# Changing a nanobody against a DUF4240 domain-containing protein

The target, a DUF4240 domain-containing protein from Weeksellaceae: MMERKIFKDVLWETIEDYTMLLHLLPCIYNDINEKYDNNLEVAKKILLFYLENDYVSFFYENWKNPLNYIEIPKDKALKLLVETSSWENLDKDDLWVTASATKKGEHLYYSGEIMDENFKIPELFV

The starting nanobody, numbered sequentially along its chain: QVQLQESGGGLVQAGGSLRLSCAASGRTISDYIMGWFRQAPGKEREFVAAIGRRGRRTNYADSVKGRFTISRDNAKNTVYLQMNSLKPEDTAVYYCAARDKYDTEPNGNYWGQGTQVTVSS

Predicted starting complex, target first:
């Protein structure tokens, strides 16, 4: 199912590296294979699901000292998820919000459960 | 727990090339984001290059883009930095770094001991 593939591909982007939230949008566009005005809304729904279930955590990336990531507590991550600035290109002197899979999220990906019809995911398109 | 050992540094004339290696032990590097940093005398350590866990993504400092290439061979537990078109400004001690993305400690990087690269004009 297309929706489950989008969830899987977004999760994969958070397994490889710490991924800036803005950089998840091309992943969603490629899966849908068409431009939607709501790609940001889809990304927010997916990350909300992953944050609430501890599949993903948010981190600040410090461009002055790359590879130095600072974990953002879940409550603050949920607030940052809806902030416009979290989804924008910032100056290199700023702390950038990134997403990274937890061990639980990595297990979800490699288990194949996302593609199982009995695994519950939120609706992306209504 | 991961231990990193750099090699391949040395003296080279400007315009020349060197290939640095970083051999890891104690843990497999497949769970680590790997990077290279460098530090010239009297300067702060600066970022050079990073590579994601499976080598899909790379990132470079602007000063080395197009000249340096980071790569990894997870089967050999080794990371490389191919340095081409070397300039005297590239003279520094080069450090390999590893970050376990599941370790939530701030500044949780593991560092090698470094290898000296000297570029003569």
């Amino acid at each position: 199912m297309m929706e489950r593939k989008i969830f899987k591909d977004v999760l994969w982007e958070t397994i490889e590296d710490y991924t800036m939230l803005l950089h998840l949008l091309p992943c969603i566009y490629n899966d849908i294979n068409e431009k939607y005005d709501n790609n940001l809304e889809v990304a927010k729904k997916i990350l909300l699901f992953y944050l609430e279930n501890d599949y993903v955590s948010f981190f600040y990336e410090n461009w002055k000292n790359p590879l130095n990531y600072i974990e953002i507590p879940k409550d603050k991550a949920l607030k940052l998820l809806v902030e416009t600035s979290s989804w924008e290109n910032l100056d290199k002197d700023d702390l950038w919000v990134t997403a990274s899979a937890t061990k639980k999220g990595e297990h979800l990906y490699y288990s194949g459960e996302i593609m199982d019809e009995n695994f519950k995911i939120p609706e992306l398109f209504v | 727990q991961v231990q990193l050992q750099e090699s391949g540094g040395g003296l080279v004339q400007a315009g020349g090339s060197l290939r640095l290696s970083c051999a890891a032990s104690g843990r497999t590097i497949s769970d680590y984001i790997m990077g290279w940093f460098r530090q010239a005398p009297g300067k702060e350590r600066e970022f050079v290059a990073a590579i994601g866990r499976r080598g899909r993504r790379t990132n470079y400092a602007d000063s080395v883009k197009g000249r340096f290439t980071i790569s990894r061979d997870n089967a050999k537990n080794t990371v490389y930095l191919q340095m081409n078109s070397l300039k005297p400004e590239d003279t520094a001690v080069y450090y390999c770094a590893a970050r376990d993305k599941y370790d939530t400690e701030p500044n949780g990087n593991y560092w090698g001991q470094g290898t000296q690269v000297t570029v003569s004009s």

All the structures and binding effects described here are predicted by computation, and none has been measured.

Step 1. With the starting nanobody as the template, what do R53L in CDR2 and Y102N and N109L in CDR3 do? Prediction: The variant is expected to be a weaker binder, and it cannot be placed reliably on the target. In the template, Arg53 forms a salt bridge with target Glu106, Tyr102 hydrogen-bonds to the same glutamate, and Asn109 lies against target Leu67. Losing the charge and the ring may both matter, but the changes are not tested separately.

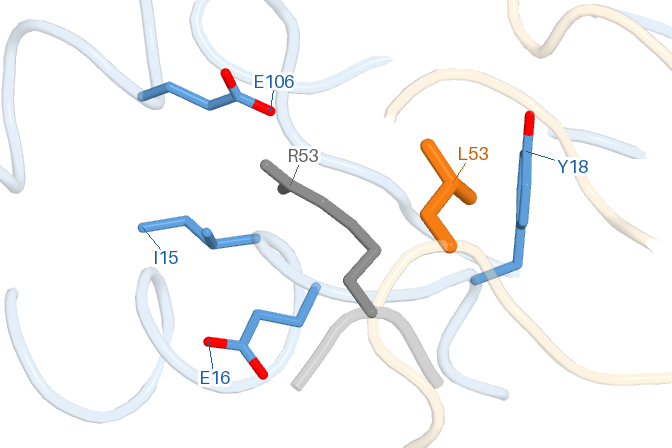
R53L beside target Ile15, Glu16 and Glu106, with the old side chain gray, the new one orange and target residues blue. These views use one predicted model apiece and draw its polar contacts as dashes; some don't hold up in repeat predictions, and the text doesn't count them.

Step 2. What happens with Y102S alone? Prediction: Predicted affinity is far lower. Besides bonding to target Glu106, the binder's Tyr102 rests against target Thr102 and Lys103. The variant has no trustworthy pose, but serine is probably too small to cover that surface, even though it keeps a hydroxyl.

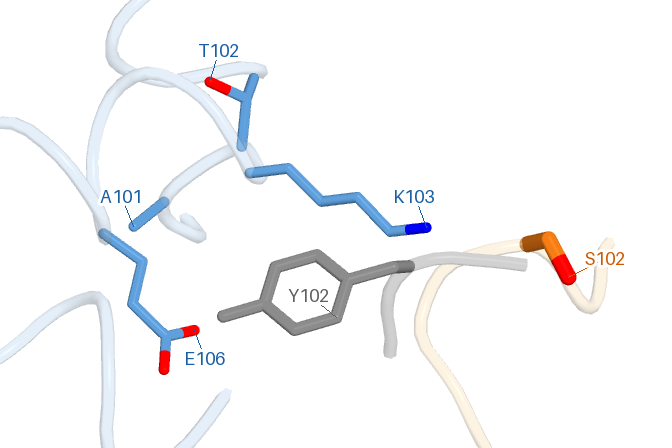
Y102S, laid onto the template's pose, near target Thr102, Lys103 and Glu106.

Step 3. How does A50S in CDR2 fare? Prediction: Predicted affinity is about the same, and the change is not kept. The binder's Ala50 has no steady contact, and serine only grazes target Leu67. Binder Thr104 also picks up target Phe59, with no evident benefit.

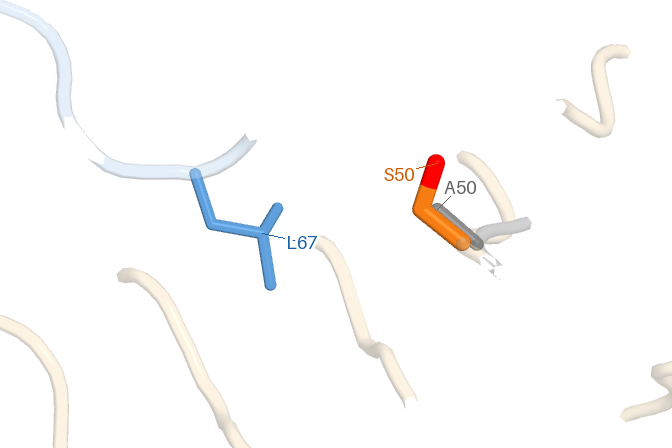
A50S beside target Leu67.

Step 4. What follows from R99K, Y102F and E105I, all in CDR3? Prediction: A weaker binder is expected, with no dependable pose. The template's Arg99 hydrogen-bonds to the backbone of target Tyr69, while its Glu105 has no lasting contact. Lysine offers fewer hydrogen-bonding options than arginine, and phenylalanine lacks the hydroxyl that reaches target Glu106, but no single change can be blamed.

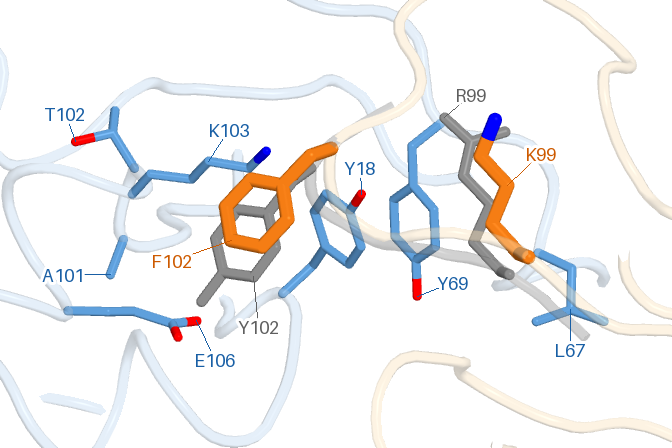
Y102F and R99K with target Leu67, Tyr69, Thr102, Lys103 and Glu106.

Step 5. What do R53Y and R57Y in CDR2 do together with P106D in CDR3? Prediction: Predicted affinity is much lower, and the bound arrangement is uncertain. The binder's Arg53 and Arg57 pair with target Glu106 and Glu13, respectively, and tyrosine cannot form either salt bridge. Binder Pro106 only brushes target Asn68, although replacing a proline could also alter the loop's shape.

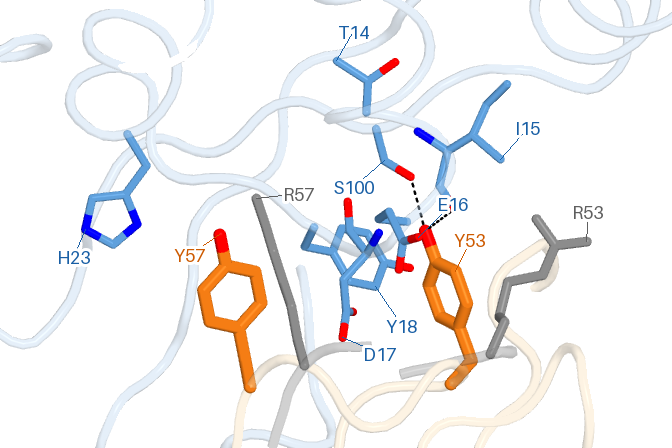
R53Y and R57Y near target Ile15, Glu16, Asp17 and Tyr18.

Step 6. How does the design respond to R54D and R56N in CDR2? Prediction: It is expected to be a weaker binder. In the template, Arg54 hydrogen-bonds to target Tyr110, and Arg56 pairs with target Glu13 while lying against Trp12 and Glu16. No reliable pose emerges, but removing positive charges and adding a negative one may be unfavorable near these glutamates.

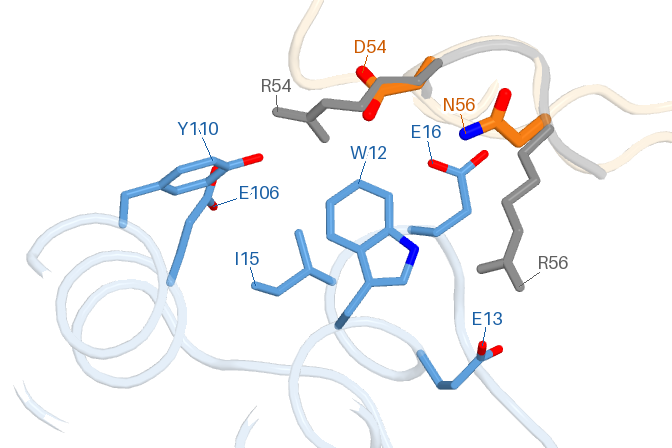
R54D and R56N with target Trp12, Glu13, Glu16 and Tyr110.

Step 7. What about R53M with R57Y? Prediction: This should be a far weaker binder, and its placement is unresolved. Methionine is long and flexible but uncharged, so the salt bridges to target Glu106 and Glu13 are again impossible. Every variant lacking binder Arg53 has lower predicted affinity, which suggests that its charge matters, although it is never changed alone.

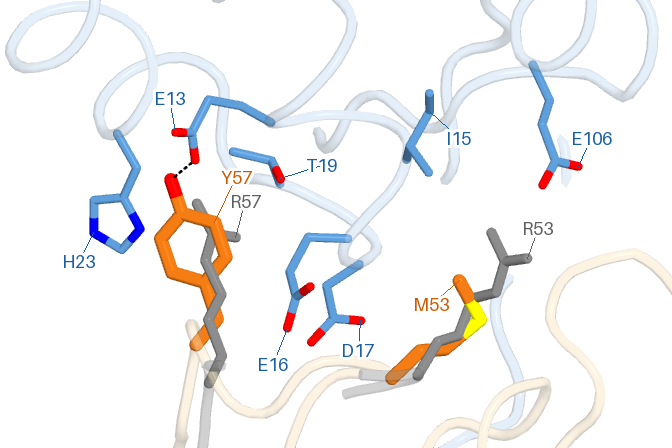
R53M and R57Y with target Glu13, Glu16, Asp17 and Glu106.

Step 8. What is the effect of Y102W and N107S in CDR3? Prediction: Predicted affinity is lower. Tryptophan is bulkier than tyrosine and lacks its hydroxyl for target Glu106, while serine may not reproduce the side-chain hydrogen bond from binder Asn107 to target Asn68. Without a credible pose, either explanation is tentative.

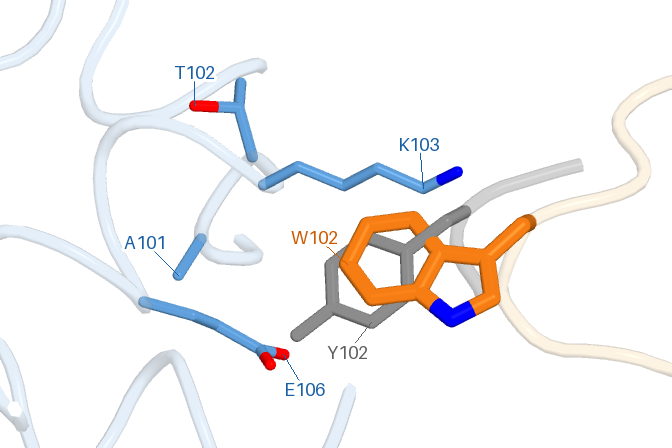
Y102W beside target Thr102, Lys103 and Glu106.

Step 9. What do R54F and N109I do? Prediction: The variant is expected to be a stronger binder, and it becomes the template. Binder Phe54 gives up arginine's hydrogen bond to target Tyr110 and settles against Trp12, Ile15 and Glu16, keeping its backbone bond to Glu16. Binder Ile109 touches target Asn68 as well as Leu67. Nearby, binder Arg56 trades its packing for a salt bridge to target Glu16, and binder Arg57 loses its bridge to target Glu13. Better nonpolar packing plausibly explains the gain, at either changed position or both.

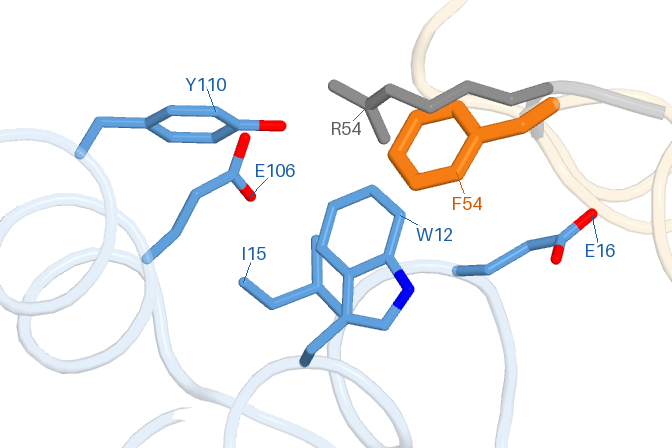
R54F among target Trp12, Ile15, Glu16 and Tyr110.

Step 10. How do R56Y and the CDR3 changes A97L and K101N fare? Prediction: Predicted affinity is far lower. The binder's Lys101 hydrogen-bonds to target Ser100 and the backbones of Thr14 and Ala101, and runs along Ile15 through Tyr18. Asparagine retains only a backbone bond to target Tyr18. Binder Tyr56 meets target Trp12 but loses the salt bridges to Glu13 and Glu16, and binder Leu97 loses a faint touch on target Leu67. The vanished lysine network is the likeliest cause, though it is not isolated.

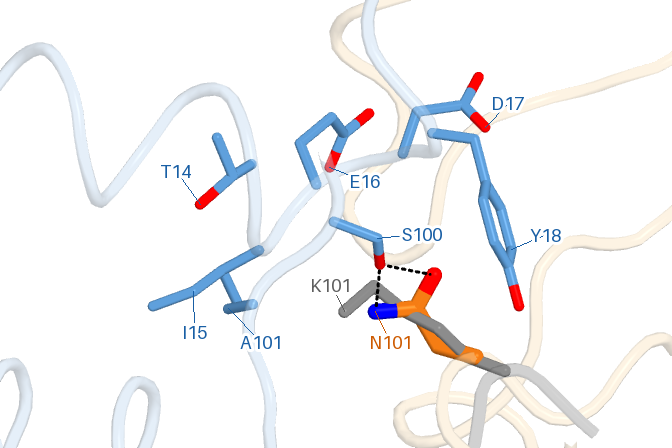
K101N with target Thr14, Tyr18, Ser100 and Ala101.

Step 11. What comes of G52S in CDR2 with F54L and P106V? Prediction: A weaker binder is expected. Where glycine barely reaches the target, binder Ser52 hydrogen-bonds to target Glu16, yet the backbones of binder residues 53 to 55 lose bonds to that glutamate. Binder Leu54 also misses target Ile15, and binder Val106 makes no steady contact. A disturbed CDR2 backbone or reduced packing may outweigh the new bond.

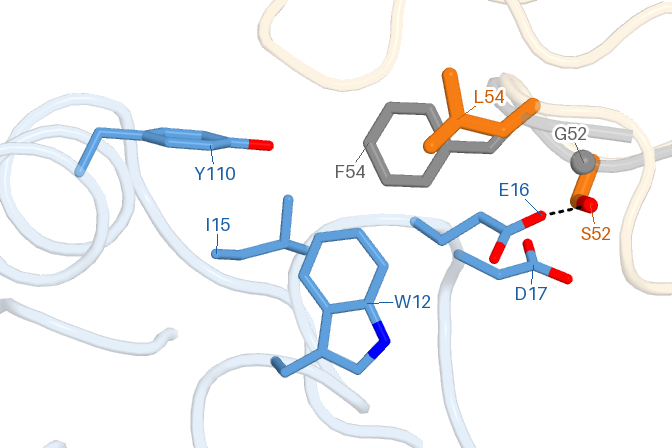
F54L and G52S near target Trp12, Ile15, Glu16 and Asp17.

Step 12. What happens with G52E and R99K? Prediction: Predicted affinity is lower. Binder Glu52 puts a negative charge beside target Glu16, and binder residues 54 to 56 lose their backbone bonds to it. Binder Lys99 touches target Tyr69 but lacks arginine's hydrogen bond to its backbone. Both replacements of binder Gly52 coincide with lost backbone bonds, suggesting that the loop has little room for a side chain there.

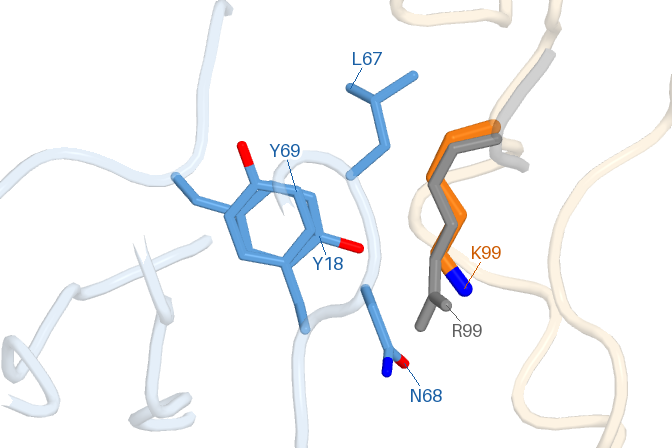
R99K beside target Leu67, Asn68 and Tyr69.

Step 13. What does F54M do alone? Prediction: Predicted affinity is essentially unchanged, and the template keeps Phe54. Methionine preserves the packing against target Trp12 and Glu16 and the backbone bond, though not the Ile15 contact. Binder Arg56 gains contact with target Trp12, and binder Arg57 pairs with target Asp17. A flexible nonpolar chain apparently can stand in for the ring.

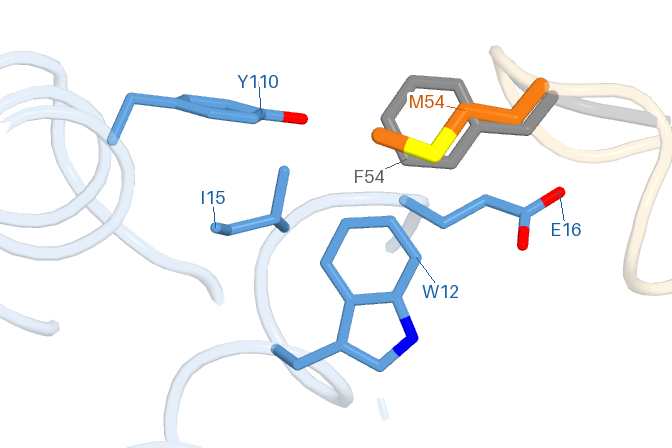
F54M among target Trp12, Ile15 and Glu16.

Step 14. How does R56I fare alone? Prediction: Predicted affinity is higher, and the change joins the template. Isoleucine gives up the salt bridges to target Glu13 and Glu16, keeps the backbone bond to Glu16 and lies against that residue. Exposed salt bridges often contribute little because water competes for the charges, so a compact, less flexible side chain may serve this loop better.

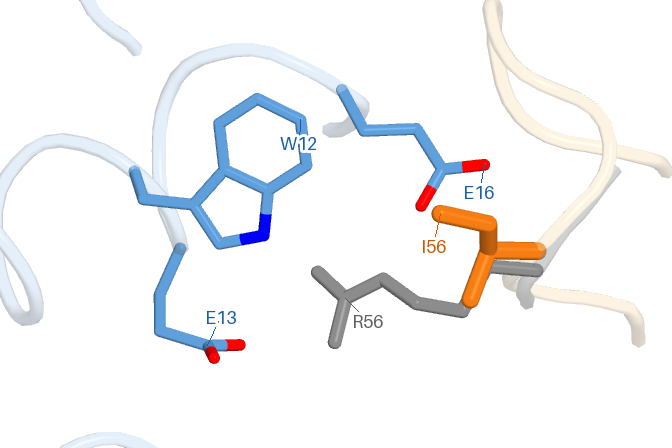
R56I with target Trp12, Glu13 and Glu16.

Step 15. What follows from F54I and R57K? Prediction: The variant is expected to be a much weaker binder. Binder Lys57 reproduces arginine's contacts with target Glu16, Asp17 and Thr19, whereas binder Ile54 loses target Ile15 and the backbone bond to Glu16. Leucine shows the same losses in step 11, so branched aliphatic chains may fit position 54 poorly, although neither is tested alone.

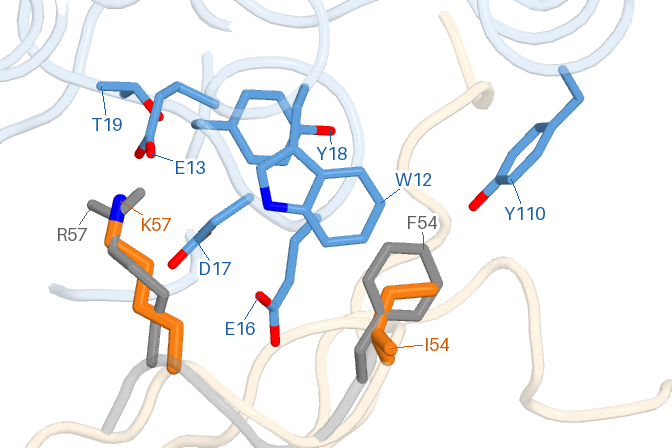
F54I and R57K near target Trp12, Glu16, Asp17 and Thr19.

Step 16. What does Y102S do in the current template? Prediction: Predicted affinity is again far lower. Serine still touches target Lys103 but loses Thr102 and the hydrogen bond to Glu106. Binder Gly55 and Lys101 also lose bonds to target Glu16 and Ile15, respectively, hinting that the large side chain helps seat the wider interface.

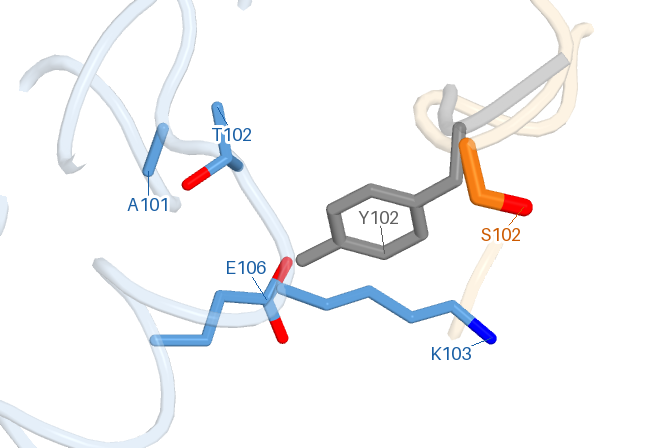
Y102S beside target Thr102, Lys103 and Glu106.

Step 17. What about I33L in CDR1 with I109Y? Prediction: This is expected to be a weaker binder. Binder Leu33 adds target Leu67 and Tyr69 to its contacts with Asp17 and Tyr18, and binder Tyr109 adds hydrogen bonds to the target backbone at Asn65, Pro66 and Asn68. These gains do not explain the result. The cost may lie with binder Lys101, which loses its bond to target Ile15 and its packing against Asp17.

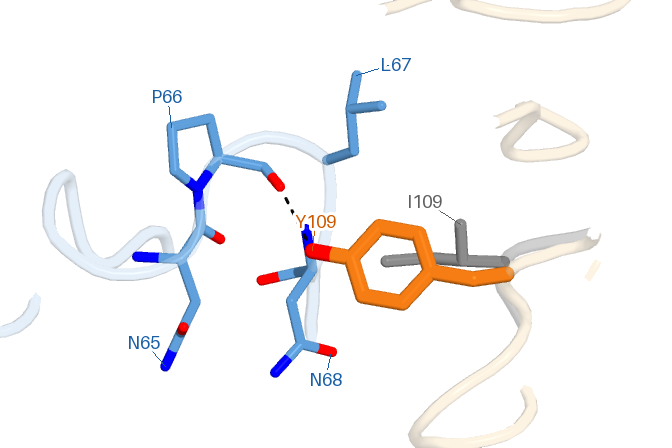
I109Y with target Asn65, Pro66, Leu67 and Asn68.

Step 18. What do S30D in CDR1, R57S and Y102F do together? Prediction: Predicted affinity is higher, and all three changes are kept. Binder Ser57 hydrogen-bonds to target Asp17 instead of Thr19 and retains the backbone bond to Glu16. Binder Phe102 still covers target Thr102 and Lys103 without bonding to Glu106, so the hydroxyl appears dispensable here. Binder position 30 has no steady contact before or after. The gain belongs to the combination, since none of these changes is isolated.

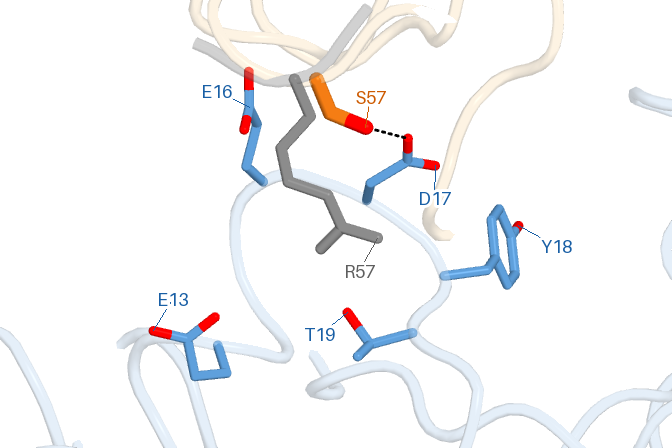
R57S near target Glu16, Asp17 and Thr19.

The best design overall carries S30D, R54F, R56I, R57S, Y102F and N109I. It is expected to be a far stronger binder than the starting nanobody, and its interface is modelled with moderate confidence.

Its sequence: QVQLQESGGGLVQAGGSLRLSCAASGRTIDDYIMGWFRQAPGKEREFVAAIGRFGISTNYADSVKGRFTISRDNAKNTVYLQMNSLKPEDTAVYYCAARDKFDTEPNGIYWGQGTQVTVSS

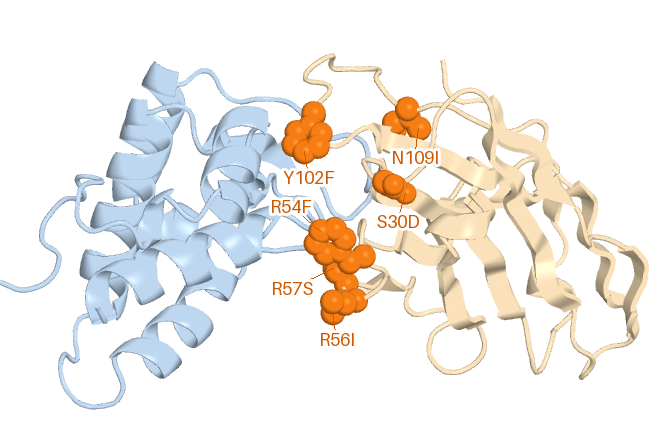
The final complex, with the target pale blue, the binder pale orange and side chains that differ from the start as orange spheres.

What does this target want from a binder? The predictions favor a CDR2 whose backbone, from residue 53 to 57, hydrogen-bonds to target Glu16. The preferred loop has glycine at 52, arginine at 53 to pair with target Glu106, and phenylalanine or methionine at 54 against target Trp12. Isoleucine is favored at 56, and serine at 57 is part of the best combination, so this acidic patch does not seem to need arginine throughout.

In CDR3, they favor lysine at 101 to reach the target backbone and Ser100, and a phenylalanine or tyrosine ring at 102 over target Thr102 and Lys103. Binder Arg99 bonds to the backbone of target Tyr69, while the binder's nonpolar Ile33, Phe37, Phe47 and Ile109 meet the target loop around Pro66 and Leu67.

The clearest choice to avoid in the binder is serine at 102. Combined changes also argue, less directly, against replacing Arg53, Arg99 or Lys101, adding a side chain at 52, or putting aspartate, leucine or isoleucine at 54. New contacts are not expected to help when they come at the expense of the CDR2 backbone bonds or the Lys101 network.